Designing a minibinder against Psb28

The target is Psb28, a photosystem II reaction center protein from flowering plants. Its sequence, which may represent a single domain, is: MVLWERAAGWPARVVAMKPAIQFIQGTDEQTIPDVRLTKSRDGTNGVAIFEFDQPSVFDSSAELGDITGFYMIDEEGMLQTVDVSAKFVNGKPARVEAKYVMRTAGDWDRFMRFMERYSQANGLQFVKN

The site combines a helical face with neighboring strands and loops. A 63-residue minibinder lays its first helix against that face and pairs its own strands with the target's. All structures and outcomes here are model predictions, untested by experiment.

The starting design, our initial running best, is: MSPFDEMFRRFLEFMKRLQEQNGPKNKESLYTDEDFEEMLRANEESDGEFDFGRFRLRRAPPP

Computed backbone of the complex, before any changes:
């Protein structure tokens, strides 16, 4: 691949994208979300809803600006949505919720590959309760 | 049947695999075979819009 010539300052090898979640591109989110899965009544959509409690982006937003979206990044590229909302408690930012809509089996398969990669890269476990 | 019903079955398989690799040490925090069967049955019995559930992910504590 000849892309190396355009990126003269690029690392000696193509760095595989580490699985990450971001709310501002370039800044990895450090907290781990709860995930809700739903399906629509007419069966046309699945929706993954990510719920973050006191996400680390709030520590960075004073210097980096507002949340621009919700980005799921891995070696295949980026999945993204702008359906992101923040909730405040006592005037302080407390939670973020992001909704990611899946319309096809292909969308779901891609989402699942991200979830597996992200979970393994971060040593995650599902906790009942 | 919604195509997302089979996708939910695959999500439960992912949960099982992750739990086998590095599940919580506290048995109260582990999903049992009965839990998975109940979730699958609830999805199969649902009509229309359905909330598959809320799944809490956490970093495993260091050894």
């Amino acid at each position: 691949m000849v892309l190396w010539e355009r990126a003269a300052g690029w690392p000696a090898r193509v760095v595989a994208m580490k699985p990450a979640i971001q709310f501002i591109q370039g800044t990895d989110e450090q907290t781990i979300p709860d995930v809700r899965l739903t399906k629509s009544r007419d069966g046309t959509n699945g929706v993954a809803i990510f719920e973050f409690d006191q996400p680390s982006v709030f520590d960075s937003s004073a210097e980096l600006g507002d949340i621009t979206g919700f980005y799921m990044i891995d070696e295949e590229g980026m999945l993204q949505t702008v359906d992101v909302s923040a909730k405040f408690v006592n005037g302080k930012p407390a939670r973020v919720e992001a909704k990611y809509v899946m319309r096809t089996a292909g969308d779901w398969d891609r989402f699942m590959r991200f979830m597996e990669r992200y979970s393994q890269a971060n040593g995650l476990q599902f906790v009942k309760n | 049947m919604s195509p997302f019903d089979e996708m939910f079955r695959r999500f439960l398989e992912f949960m099982k695999r992750l739990q086998e690799q590095n599940g919580p040490k506290n048995k109260e925090s582990l999903y049992t075979d009965e839990d998975f069967e109940e979730m699958l049955r609830a999805n199969e019995e649902s009509d229309g819009e359905f909330d598959f559930g809320r799944f809490r992910l956490r970093r495993a504590p260091p050894p």

1. What happens with Phe14→Val in the binder's first helix, together with Ser29→Pro in the following loop? Predicted binding is weaker. Phe14 rests against the target's Met112, Met115, Glu116, Ser119 and Phe126, whereas the smaller valine reaches only Met112 and Glu116. Proline, which has no amide hydrogen, loses the backbone hydrogen bond that Ser29 makes with the target's Lys128. Either change could be responsible, and neither is kept.

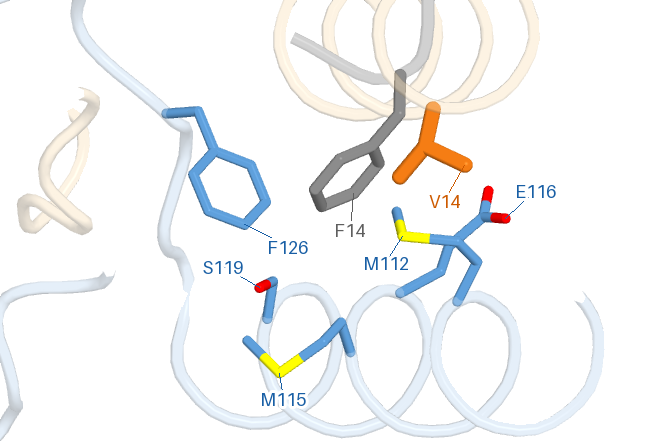
Phe14→Val beside the target's Met112, Met115, Glu116, Ser119 and Phe126, with the old side chain gray, the new one orange and target residues blue. Throughout, dashed lines are the polar contacts of just the one model drawn; the text counts only contacts that most of the models share.

2. How does Phe14→Ser fare on its own? It brings a large predicted loss, so the starting design stays. Serine only grazes the target's Met112 and leaves the rest of the ring's partners behind. Taken with the valine variant, this suggests that the largely nonpolar patch needs a bulky side chain to cover it.

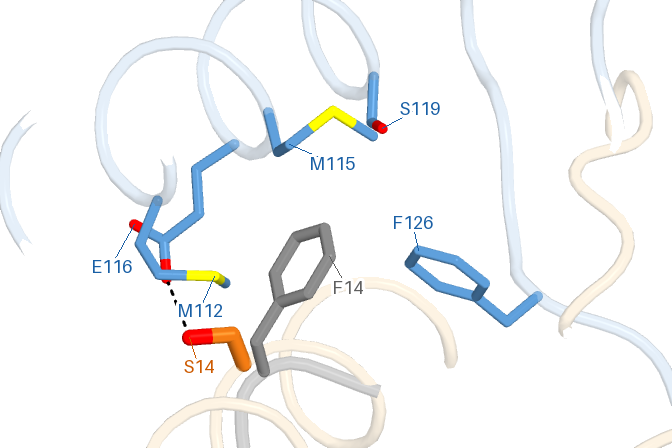
Phe14→Ser with the target's Met112, Met115, Glu116, Ser119 and Phe126.

3. What about Ser29→Glu in the binder's loop? Predicted binding is improved, and this variant becomes the running best. Glutamate preserves the backbone hydrogen bond to the target's Lys128 and also leans on Val127. The benefit plausibly comes from its longer side chain, since it forms no salt bridge. Nearby, the binder's Arg58 gains a hydrogen bond to the target's Gln125 while giving up a salt bridge with Asp34.

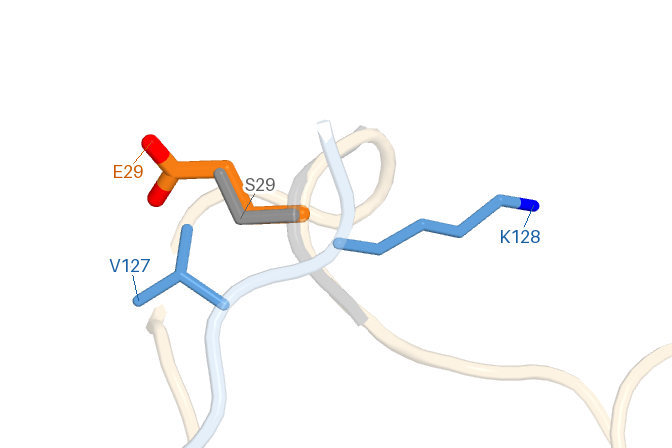
Ser29→Glu with the target's Val127 and Lys128.

4. Next is Arg59→Leu, in the binder's second strand: what follows? The variant ranks lower and is set aside. Both side chains lie against the target's Ile32 and Leu124, but only arginine donates a hydrogen bond to the backbone of Gln30. The position seems to use both parts of arginine, the hydrocarbon stem and the polar tip.

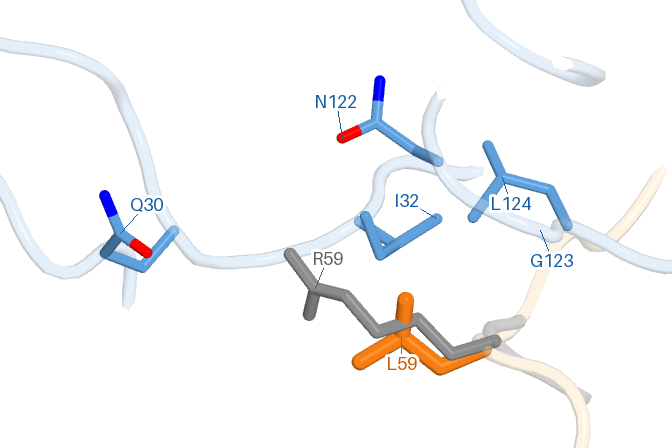
Arg59→Leu with the target's Gln30, Ile32, Asn122, Gly123 and Leu124.

5. What do two loop replacements, Asn22→Glu and Ala60→Met, do together? They are predicted to destabilize the complex, and both are dropped. Asn22 has a backbone hydrogen bond with the target's Gln125, while Glu22 finds no lasting partner. Met60 retains alanine's contacts and adds packing against the target's Gly123, but the binder's Pro24 and Arg58 each lose an interaction with Gln125. A looser hold around Gln125 may explain the result, though we cannot assign it to one replacement.

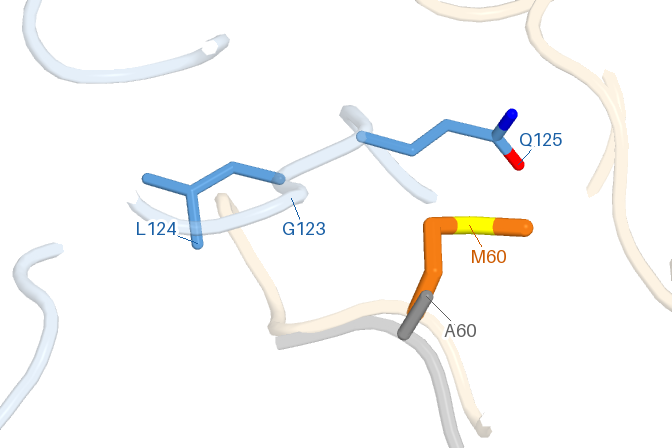
Ala60→Met with the target's Gly123, Leu124 and Gln125.

6. What if Arg56→Glu reverses a charge in the loop between the binder's strands? Predicted binding is essentially unchanged, and Arg56 stays. Either residue touches the target's Asp34, hydrogen bonds with Asn129 and pairs through its backbone with Val127. Because these contacts survive, the sign of the charge appears to matter little here.

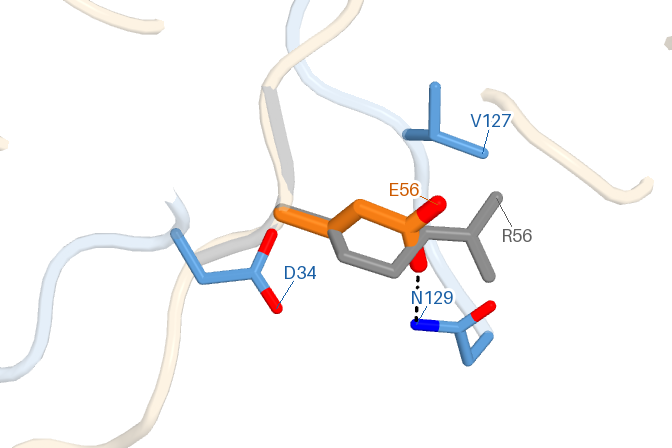
Arg56→Glu with the target's Asp34, Val127 and Asn129.

7. Where does Met7→Ser, in the first helix, leave us? The variant ranks about level with the running best and is not adopted. Serine, like methionine, sits against the target's Trp108 and makes a backbone hydrogen bond with it. The binder's Phe4 picks up contact with Trp108 and Thr104 as Phe11 loses Trp108, so rearranged packing may offset the smaller side chain.

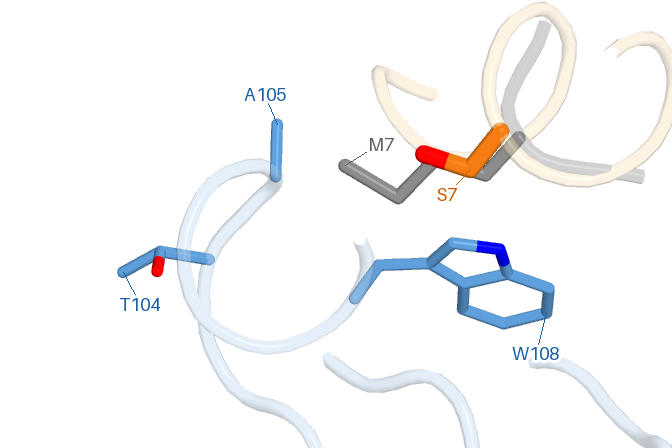
Met7→Ser with the target's Thr104, Ala105 and Trp108.

8. What comes of Phe14→Trp in the first helix plus Asn43→Ala in the second? The result is a predicted gain, and both replacements enter the running best. Tryptophan meets the same target residues as phenylalanine, from Met112 through Ser119 and across to Phe126, with a broader ring. Binder position 43 hardly reaches the target's Lys39 before or after. Fuller coverage by tryptophan would fit the losses seen with valine and serine, but alanine also favors helices, so the credit stays with the pair.

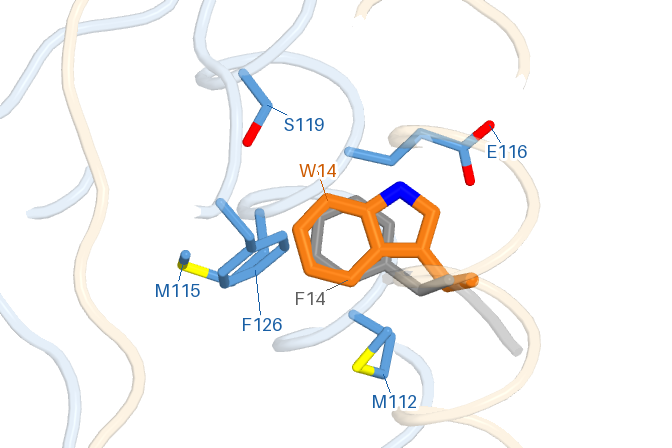
Phe14→Trp with the target's Met112, Met115, Glu116, Ser119 and Phe126.

9. How does Arg54→His in the binder's first strand compare? There is no clear predicted change, and the running best stands. Arginine forms a salt bridge with the target's Glu51 but lies near the like-charged Arg36. Histidine gives up both the attraction and the repulsion, instead touching and hydrogen bonding with the target's Asp34. The exchange appears roughly even.

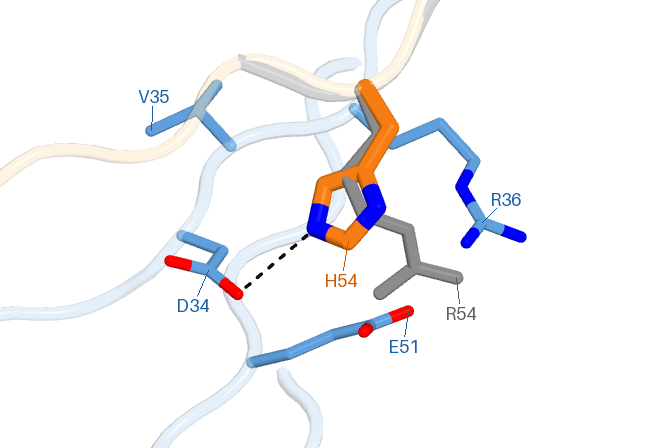
Arg54→His with the target's Asp34, Val35, Arg36 and Glu51.

10. And Glu49→Asp, in the loop just before that strand? Predicted binding holds about steady, so Glu49 remains. The shorter acid still rests on the target's Arg41 and adds a hydrogen bond to its backbone. An extra hydrogen bond need not bring an advantage, perhaps because water competes for the same groups.

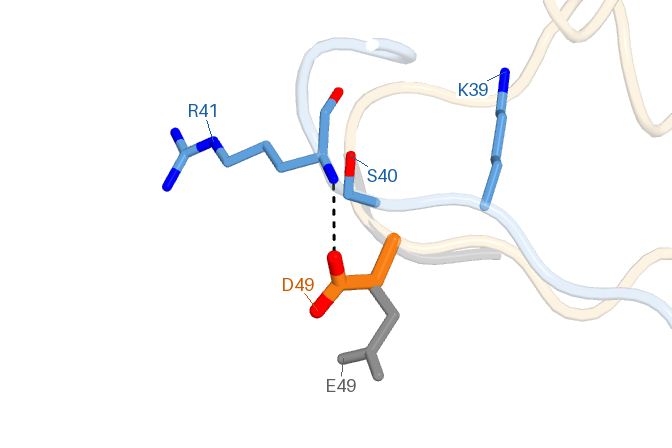
Glu49→Asp with the target's Lys39, Ser40 and Arg41.

11. What do we get from Met7→Leu and Met15→Phe, both in the first helix? Predicted binding is sharply reduced, and neither is carried forward. Leu7 keeps methionine's contacts with the target's Ala105 and Trp108, and Phe15 still meets the target's Phe126, so their own contacts do not explain the drop. The binder's Phe11, however, loses its contact with Phe126. The less flexible side chains may be disturbing their neighbors' fit, although their separate effects are unknown.

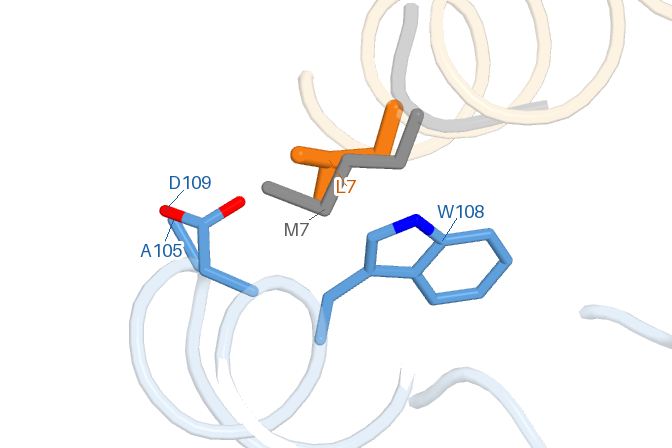
Met7→Leu with the target's Ala105, Trp108 and Asp109.

12. What is the effect of Gly53→Ser in the first strand with Arg58→Leu in the second? This variant ranks far lower, leaving the running best in place. Gly53 pairs backbone to backbone with the target's Leu37; serine loses that bond, and the pairing of the binder's Phe50 with the target's Lys39 also disappears. Leu58 keeps its backbone bond to the target's Gln125 and its contact with Val127, but lacks arginine's further hydrogen bond and packing with Gln125. Both strands lose interactions, so either replacement could be costly.

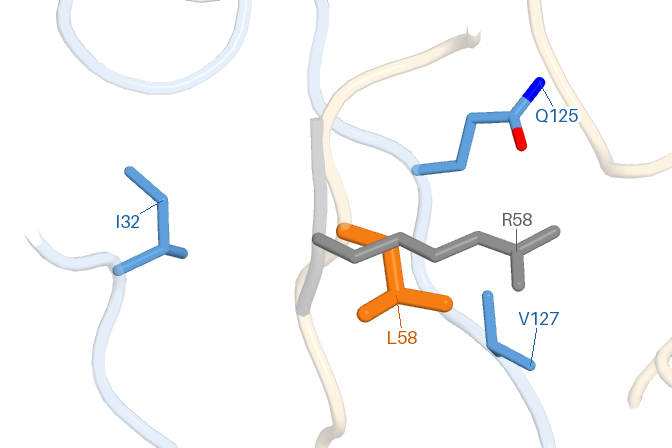
Arg58→Leu with the target's Ile32, Gln125 and Val127.

13. What happens when Met7→Ser and Arg54→His are combined? Predicted binding is stronger, and the pair joins the running best. Ser7 lets go of the target's Ala105 but stays with Trp108, while His54 again trades the neighborhood of Glu51 and Arg36 for a hydrogen bond to Asp34. The binder's Phe4 now reaches the target's Thr104, and Phe52 reaches Trp108. Each replacement was about neutral alone, the serine in an earlier design, so small benefits may be adding up, possibly helped by this repacking.

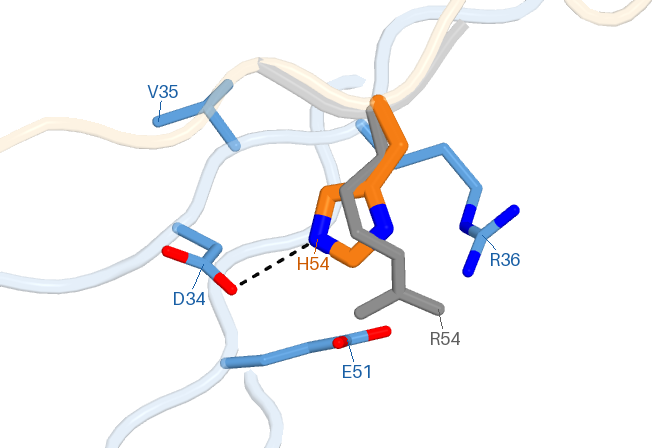
Arg54→His with the target's Asp34, Val35, Arg36 and Glu51.

14. How does the first helix respond to Phe11→Leu? The predicted loss is large, and Phe11 is retained. Its ring spans the target's Leu37, Met112 and Phe126, linking the strands to the helical face. Leucine misses Phe126, and the binder's Phe8 also loses touch with Leu37. Hydrophobic character alone seems insufficient without the reach of the aromatic ring.

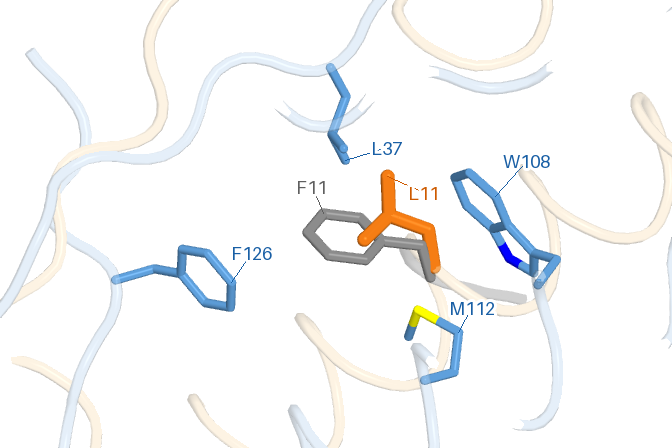
Phe11→Leu with the target's Leu37, Trp108, Met112 and Phe126.

15. What of the loop replacements Glu29→Gly and Glu49→Asn? Together they are predicted to destabilize the complex greatly, so both glutamates stay. Gly29 keeps the backbone bond to the target's Lys128 but loses the packing on Val127, and the binder's Asn22 and Arg58 lose hydrogen bonds to Gln125. Asn49 still touches the target's Ser40 and Arg41 and adds a backbone bond with Arg41. Losing Val127 fits the earlier advantage of glutamate over serine, but removing a negative charge near Arg41 could also contribute.

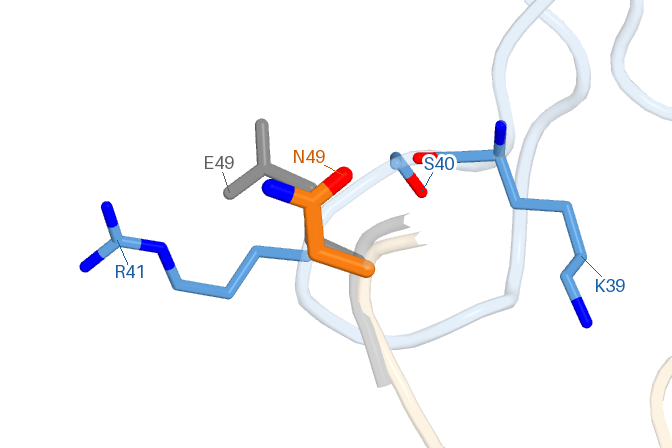
Glu49→Asn with the target's Lys39, Ser40 and Arg41.

16. What does Asp51→Tyr do in the binder's first strand? Predicted binding is much weaker, and the replacement is not kept. Aspartate lies against the target's Arg36 and Thr38 and forms a salt bridge with Arg36. Tyrosine retains only Thr38, which suggests that a neutral ring cannot make up for the lost charge pairing.

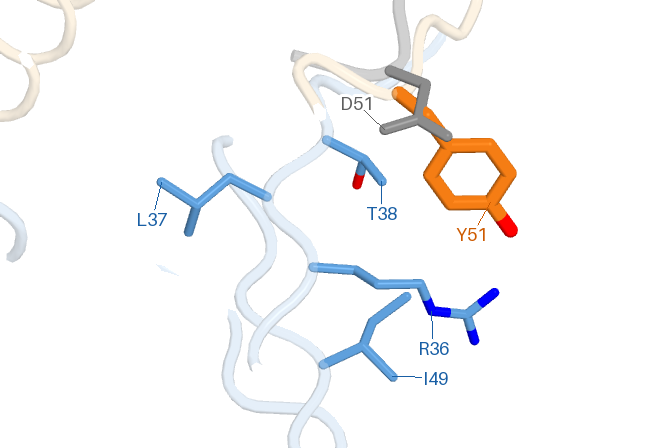
Asp51→Tyr with the target's Arg36, Leu37, Thr38 and Ile49.

The best design overall is variant 13, carrying Met7→Ser, Phe14→Trp, Ser29→Glu, Asn43→Ala and Arg54→His. It ranks far higher than the start, and its interface is predicted with confidence. Its sequence is: MSPFDESFRRFLEWMKRLQEQNGPKNKEELYTDEDFEEMLRAAEESDGEFDFGHFRLRRAPPP

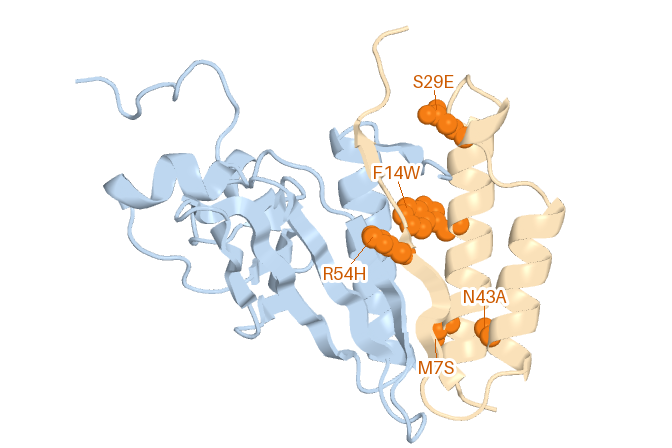
The whole final complex, with the target pale blue, the binder pale orange and side chains that differ from the start as orange spheres.

So what does Psb28 want from a binder? The predictions favor aromatic bulk on the first helix: phenylalanine at binder position 11, and tryptophan or phenylalanine at 14, covering the target's surface around Met112 and Phe126. They also favor intact backbone pairing along the target's Val35 to Lys39 and Gly123 to Lys128, with specific side chains alongside. The binder's Asp51 meets the target's Arg36, Arg59 reaches Gln30, and Glu29 rests on Val127.

Binder position 56 tolerates either charge, 49 accepts either acid, and Ser7 and His54 are favored together. The predictions argue against shrinking positions 11 or 14, or replacing Asp51 or Arg59 with side chains that lose their polar contacts. Asn22, Met15, Gly53 and Arg58 are also safest left alone, though the evidence for them comes only from paired replacements.